Target, an antirestriction protein from Pseudomonas: MSCVFRSFGRYSVTIEQYAQNVMRESCAAYSGGLWDYYELSNAGFYMVPTGADTYQVSRSNYFEGELSAEAVGIMVTLAAIMTAWGRYEIDLMGLRYESLIDYAREHAEWPLIRAALD

Starting binder, a nanobody (VHH): QVQLVESGGGLVQPGGSLRLSCAASGFTFRFSVMNWYRQVPGQGLEWVTSIGIFGKTNYADSVKGRFTVSRDNPKSTVSLQMNSLKPEDTGVYYCMAQDKIRPGDKHWGQGTQVTVSS

Folding the sequences together gives this model.
């Protein structure tokens, strides 16, 4: 059983697709490929693209910046959870959001992650 | 139905303070960028301040250092603390929401009058 399924159950494919869509919209150089999946001790989850060490990110809120693969992974995973939470309004999405946001706020690149999502 | 209701306006002497509040309902408040605008008599709308989904604040130059915007996601409210008020701050203050989860609708309140008499 995949770790994304452990975190999201029946919504797993939705979360993966939302995160990959955000990545496609946000990084012109992204062309697909494999993702690494991470489970956090606080029950958080995020996924990270493996094609490069860093990505140049451009967002519709006019954010422009370079993020590490991990930081962009956190950003797109948060965006996916936010979208799913807004559409499905279930407690699981809120729990996963809060766990990942707690981790993200302590990340060295939090100012960039925050700016990209605002 | 979306509703934004401003309150806290009034008459104040120059140098005084007021705190405006905006109560929100009918949309995904926690994933909306919240704004304050003002309409000065005889002029168009002027952007005053914004607060992002993660609390990043931005201010017009004319109010920096005097105004502080804040949000309370559990209560679905945004507040504007206005200190060191000047006659130039007189106007009708509107809150406006930009929902980031649903297609880019802007939602406006009715406004609250602020009068700074000299």
């Amino acid at each position: 059983m995949s770790c994304v399924f452990r975190s999201f159950g029946r919504y797993s494919v939705t979360i993966e697709q939302y995160a990959q869509n955000v990545m496609r919209e946000s990084c012109a150089a992204y062309s697909g490929g494999l993702w690494d999946y991470y489970e956090l001790s606080n029950a958080g989850f995020y996924m990270v693209p493996t094609g490069a060490d860093t990505y140049q990110v451009s967002r519709s809120n006019y954010f422009e910046g370079e993020l590490s693969a991990e930081a962009v992974g956190i950003m797109v995973t948060l965006a996916a959870i936010m979208t799913a939470w807004g559409r499905y309004e279930i407690d699981l999405m809120g729990l996963r959001y809060e766990s990942l946001i707690d981790y993200a706020r302590e990340h060295a690149e939090w100012p960039l992650i925050r700016a990209a999502l605002d | 139905q979306v509703q934004l209701v401003e309150s806290g306006g009034g008459l104040v002497q120059p140098g005084g303070s007021l705190r405006l509040s905006c109560a929100a309902s009918g949309f995904t408040f926690r994933f909306s960028v919240m704004n304050w605008y003002r309409q000065v008599p005889g002029q168009g709308l002027e952007w005053v301040t914004s607060i992002g989904i993660f609390g990043k604040t931005n201010y017009a130059d004319s109010v920096k250092g005097r105004f502080t915007v804040s949000r309370d996601n559990p209560k679905s409210t945004v507040s504007l603390q206005m200190n060191s008020l000047k006659p130039e701050d007189t106007g009708v203050y509107y809150c406006m929401a930009q929902d980031k989860i649903r297609p880019g609708d802007k939602h406006w309140g009715q406004g609250t009058q602020v009068t700074v008499s000299s």

The site is mostly helical, with exposed hydrophobic residues and several acidic ones. Numbering each chain sequentially, the binder's CDR1 puts Arg30 against target Trp85 and Glu98, and Phe31 against target Met82, Trp85 and Tyr97. In CDR2, the Ile53 backbone hydrogen-bonds to target Asp118, while Phe54 lies among target Ile101, Trp110, Arg114, Leu117 and Asp118. In CDR3, the binder's own Ile101 rests on target Met82.

All structures and changes in binding described here are computed, not measured. Each design is compared with the template, the best design so far. Changes always refer to the binder.

I101L leaves the prediction about level, so the template stays. Leucine rests on target Met82 as isoleucine does, suggesting that either shape suits this flexible, greasy side chain. New polar contacts elsewhere, including a salt bridge from binder Arg102 to target Glu89, bring no net gain.

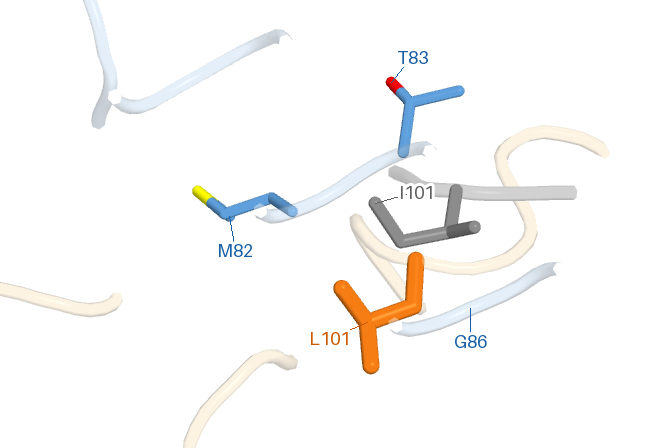
I101L near target Met82, Thr83 and Gly86, with the old side chain gray, the new one orange and target residues blue. The close-ups each come from a single predicted structure, whose polar contacts are dashed; a bond that most other predictions lack is treated as absent in the text.

I53V comes out behind in the prediction. The template's Ile53 bonds to target Asp118 through its backbone, which valine shares, yet the variant cannot be placed with confidence. The extra carbon of isoleucine may help seat the loop.

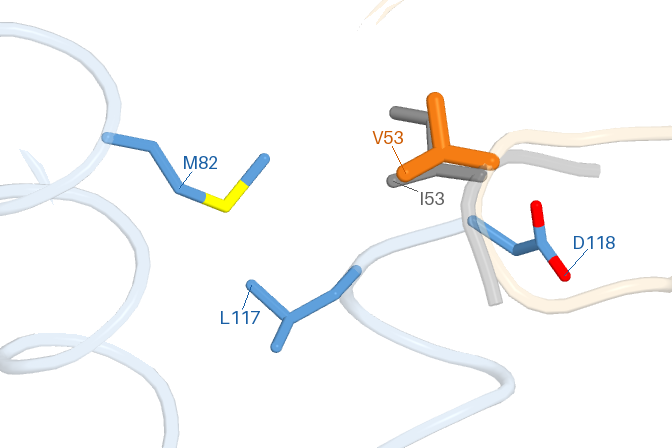
I53V beside target Met82, Leu117 and Asp118.

For K100Y, the predicted effect is negative. Binder Lys100 only brushes target Asn61 and Asp118, and the tyrosine variant has no reliable pose to inspect. Trading a flexible cation for a bulky ring near an acidic residue may be the cost.

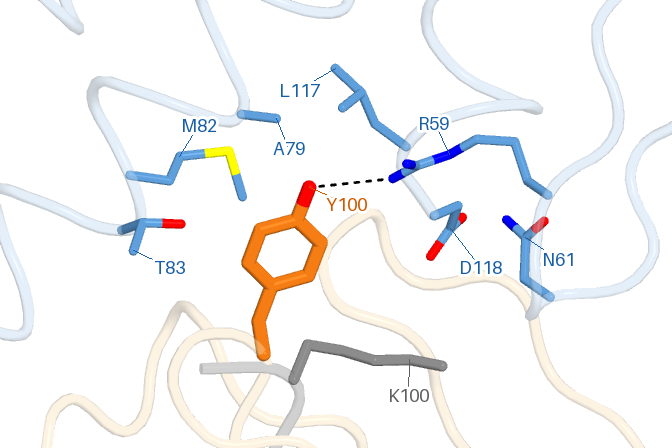
K100Y with target Asn61, Leu117 and Asp118 among the surrounding residues.

K56G comes out ahead in the prediction and becomes the template. Lysine only grazes target Arg114 and Asp118, whereas glycine makes a backbone hydrogen bond to Asp118. Binder Arg102 also gains a salt bridge to target Glu89. Glycine's conformational freedom may make it easier for CDR2 to settle against the target.

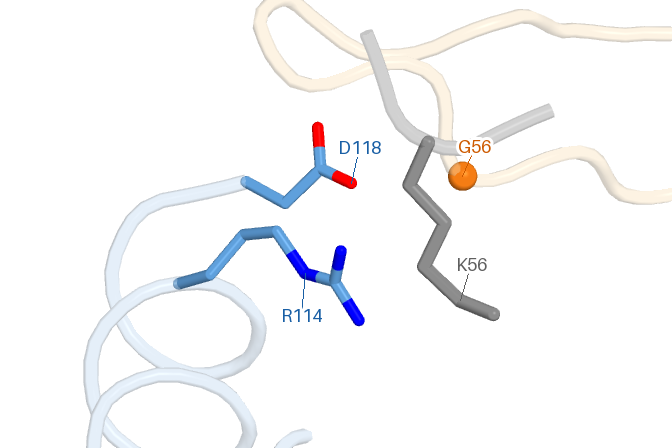
K56G next to target Arg114 and Asp118.

F54I falls far behind in the prediction. Phenylalanine nestles among target Ile101, Trp110, Arg114, Leu117 and Asp118, with its backbone bonded to Asp118, while the isoleucine variant finds no convincing placement. Hydrophobicity alone seems insufficient, perhaps because a short, branched side chain cannot cover what a flat ring does.

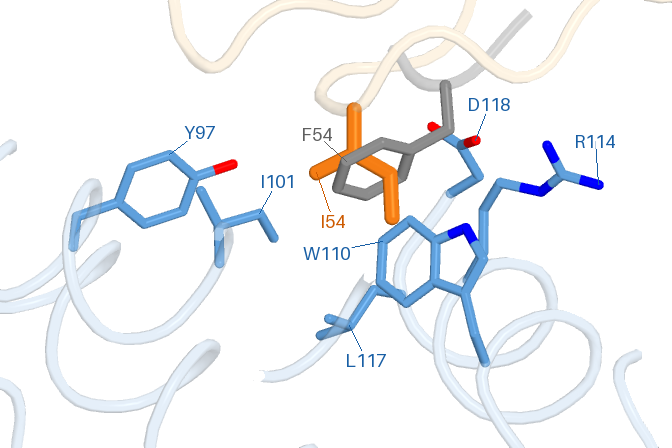
F54I among target Ile101, Trp110, Arg114 and Leu117.

With F54Y, the prediction hardly moves, and Phe54 is retained. Tyrosine keeps the same packing and backbone bond and adds a hydrogen bond to target Tyr97. A hydroxyl must give up water to enter an interface, which may cancel the benefit of the new bond.

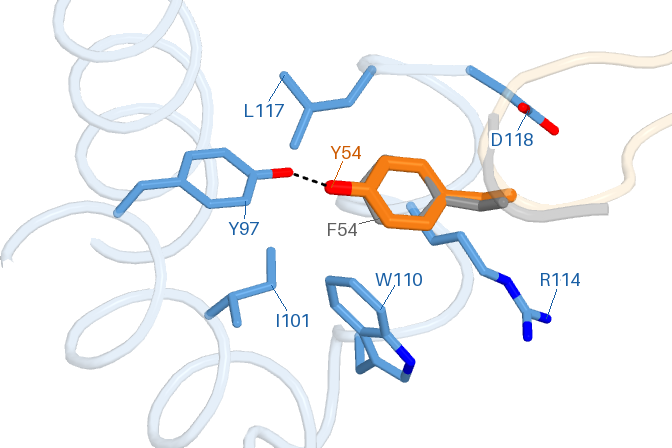
F54Y with target Tyr97, Ile101, Trp110 and Leu117.

The predicted effect of F54P is strongly negative, and no dependable pose emerges. Proline removes the aromatic ring, restricts the backbone and has no amide hydrogen to donate. Any of these could disrupt a position that both packs against the target and bonds to its Asp118.

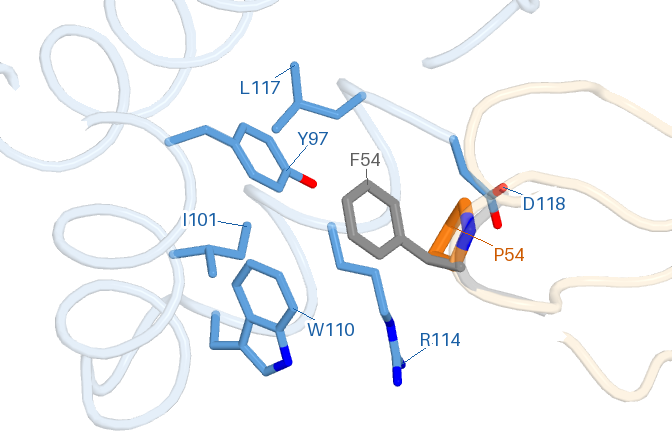
F54P laid onto the earlier design's pose, near target Trp110, Leu117 and Asp118.

F54W also ends up far behind in the prediction, with its placement unresolved. Tryptophan is aromatic, but its fused rings are wider than those of phenylalanine or tyrosine. Taken together, the variants suggest that the pocket by target Trp110 fits a single six-membered ring.

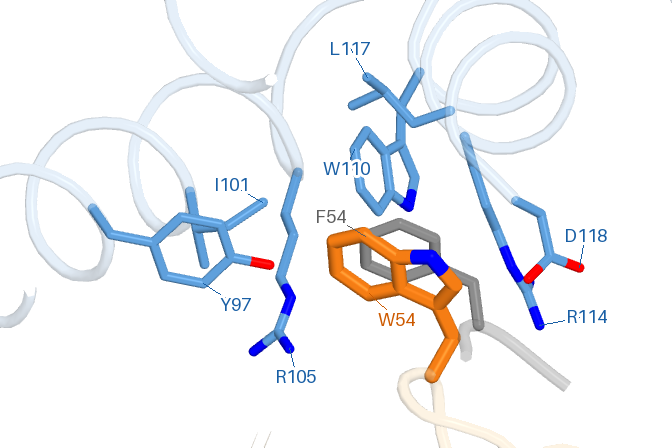
F54W amid target Tyr97, Ile101, Trp110 and Arg114.

I101H has a positive predicted effect and joins Gly56 in the template. Binder Ile101 contacts target Met82 and Gly86, and histidine keeps both while reaching Trp85. Elsewhere, binder Ile53 settles against target Asp118, and Lys100 bonds to the backbone of target Leu117, though it also nears the like-charged target Arg59. Broader coverage of the helix may account for the gain.

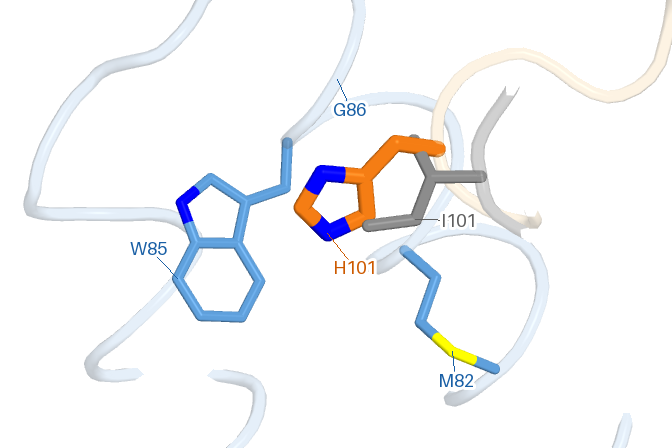
I101H against target Met82, Trp85 and Gly86.

R102K puts the design far behind in the prediction. Arginine both pairs with target Glu89 and hydrogen-bonds to the backbone of target Gly86, while lysine keeps only the salt bridge. Binder Ile53 also loses its packing on target Asp118. In this template, arginine's broad guanidinium group may help position CDR3 by reaching both partners.

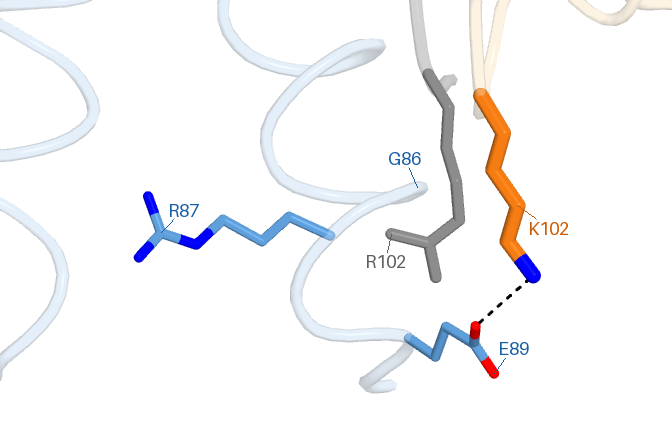
R102K near target Gly86, Arg87 and Glu89.

R30I + F31I + H101W comes out behind in the prediction. Ile30 gives up the salt bridge to target Glu98 and lies on target Trp85 and Tyr97. Ile31 keeps target Met82 and Trp85 but loses Tyr97, and Trp101 shifts onto target Ala79, Met82, Thr83 and Leu117. The new hydrophobic contacts apparently do not repay what is lost, though no single change can be blamed.

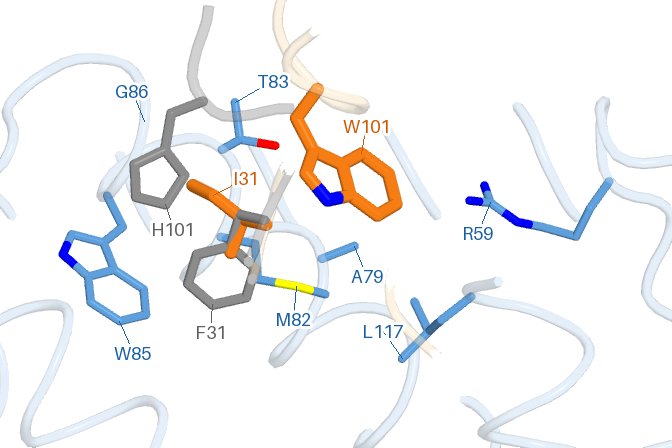
H101W and F31I near target Met82, Thr83 and Trp85, with the old binder laid onto the new pose.

R30I alone has a large negative predicted effect. The salt bridge to target Glu98 disappears, and this time isoleucine finds no lasting contact. Both designs with Ile30 lose that bridge and trail the template, which suggests that the charge pair matters. The accompanying changes in the previous design seem to soften the loss.

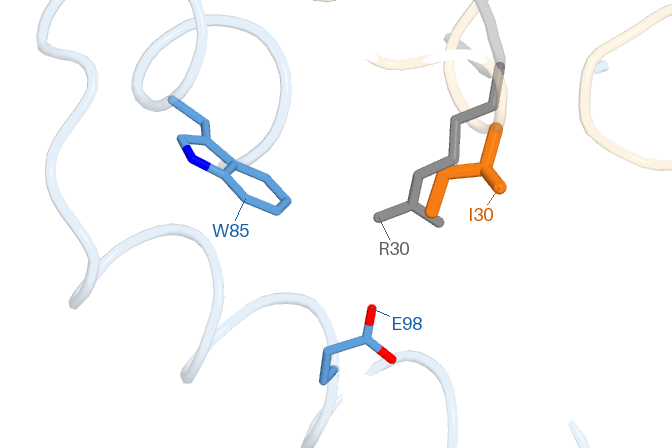
R30I beside target Trp85 and Glu98.

G55P lands far behind in the prediction. Glycine only skims target Asp118 and proline only skims target Arg114, so their direct contacts explain little. However, binder Ile53 loses its packing on Asp118, hinting that the rigid proline distorts the CDR2 turn.

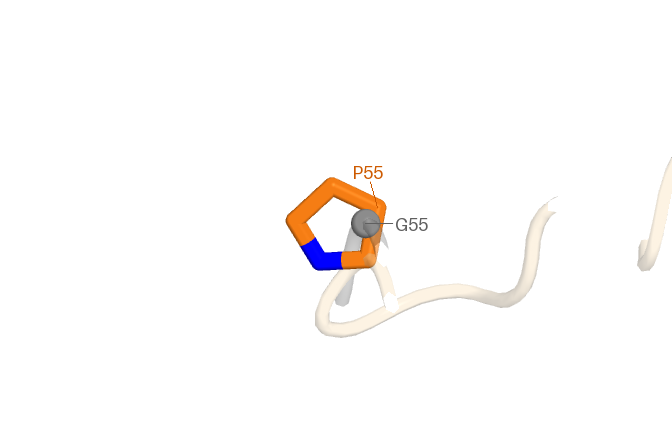
G55P with the old binder laid onto the new pose and no target residue close enough to be drawn.

For F54R + G56Y + R102Q, the predicted effect is strongly negative, and the complex cannot be modelled with confidence. The changes put a cation where a ring meets target Trp110 and Arg114, add bulk where glycine bonds to target Asp118, and remove the charge facing target Glu89. Each is a plausible liability, but their shares cannot be separated.

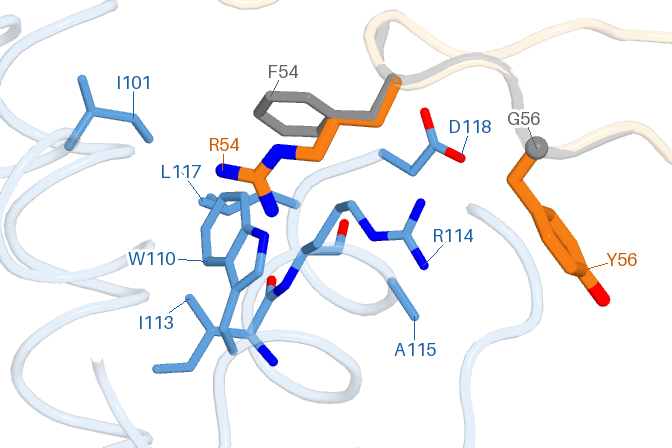
F54R and G56Y laid onto the earlier design's pose, near target Trp110, Arg114 and Asp118.

G56K + H101I + G104D drops far behind in the prediction. Lys56 lacks glycine's backbone bond to target Asp118, and binder Phe54 loses its own bond there too. Binder Ile101 touches target Met82, Thr83 and Gly86 but no longer Trp85. Position 104 makes no persistent contact with either residue. The result fits the undoing of the earlier gains, although Asp104 could contribute indirectly.

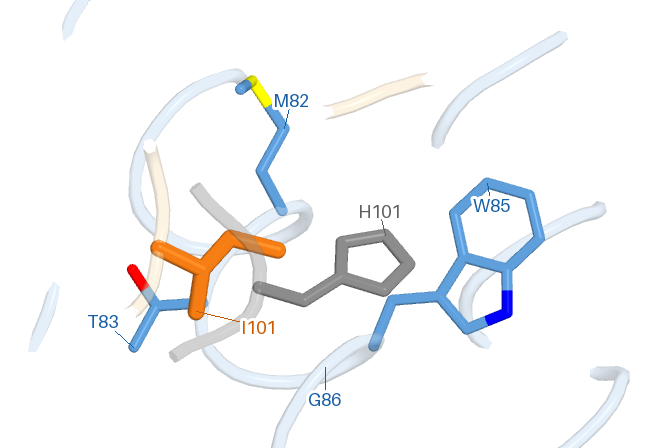
H101I by target Met82, Thr83, Trp85 and Gly86.

G56D carries a large negative predicted effect. Aspartate forms a salt bridge with target Arg114, but it also sits close to the negative Asp118, and glycine's backbone bond is gone. Binder Ile53 loses its packing on target Met82 and Asp118. Repulsion and a less adaptable loop probably outweigh the new charge pair.

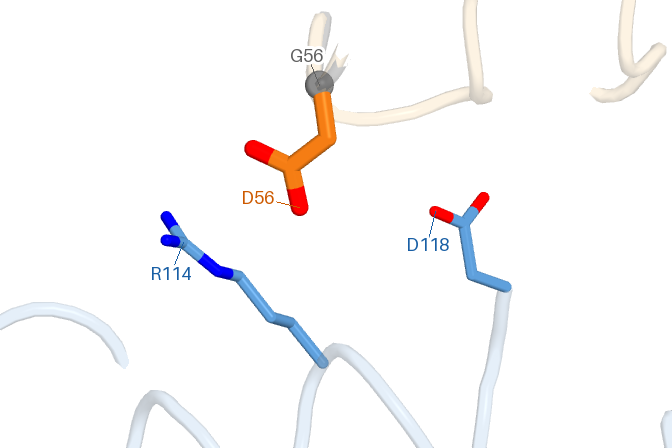
G56D near target Arg114 and Asp118, with the old binder laid onto the new pose.

D99S + H101L + R102K comes out ahead in the prediction and becomes the template. Neither Asp99 nor Ser99 holds a contact with the target. Leu101 covers target Met82 and Trp85, while Lys102 lies on target Gly86 and keeps the salt bridge to Glu89. Binder Lys100 gains a hydrogen bond to the backbone of target Asp118, and Ile53 loses some packing.

The contacts do not readily explain this gain. R102K alone was strongly unfavorable, and leucine at 101 made little difference in the starting binder. Removing a negative charge near an acidic surface might help, or the changes may reshape CDR3 together, but none can take sole credit.

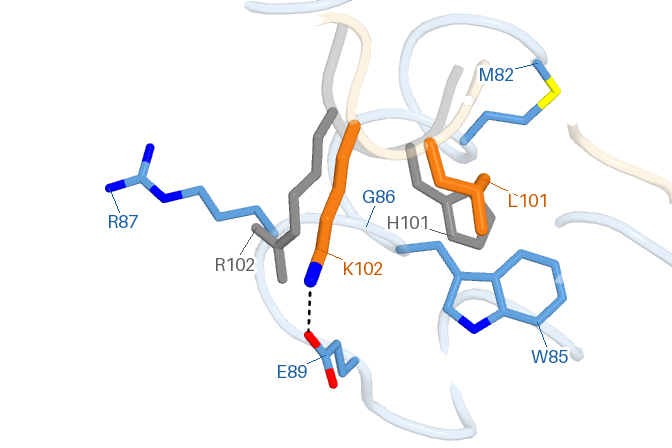
H101L and R102K along target Met82, Trp85, Gly86 and Glu89.

The best design overall carries K56G + D99S + I101L + R102K relative to the start. It comes out far ahead of the starting binder in the prediction, with a modelled interface of moderate confidence.

Its sequence: QVQLVESGGGLVQPGGSLRLSCAASGFTFRFSVMNWYRQVPGQGLEWVTSIGIFGGTNYADSVKGRFTVSRDNPKSTVSLQMNSLKPEDTGVYYCMAQSKLKPGDKHWGQGTQVTVSS

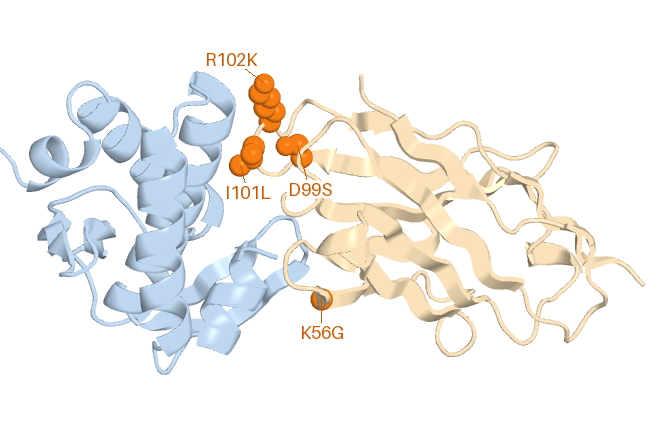
The whole final complex, with the target pale blue, the binder pale orange and the side chains that differ from the start as orange spheres.

Against this target, the predictions favor hydrophobic packing flanked by positive charges. Binder position 54 needs phenylalanine or tyrosine for the pocket formed by target Ile101, Trp110, Arg114 and Leu117. Around it, Ile53, Gly55 and Gly56 appear to let the CDR2 backbone bond to target Asp118. Phe31 covers target Trp85 and Tyr97, though it was never changed alone. At binder position 101, the better designs use histidine or leucine to reach both target Met82 and Trp85.

The favored charges are Arg30 facing target Glu98, Lys100 by the backbone of target Leu117 and Asp118, and a cation at 102 facing target Glu89, with lysine succeeding there only alongside Ser99 and Leu101. The predictions argue against isoleucine, proline or tryptophan at 54, valine at 53, proline at 55, charged side chains at 56, tyrosine at 100 and loss of the charge at 30.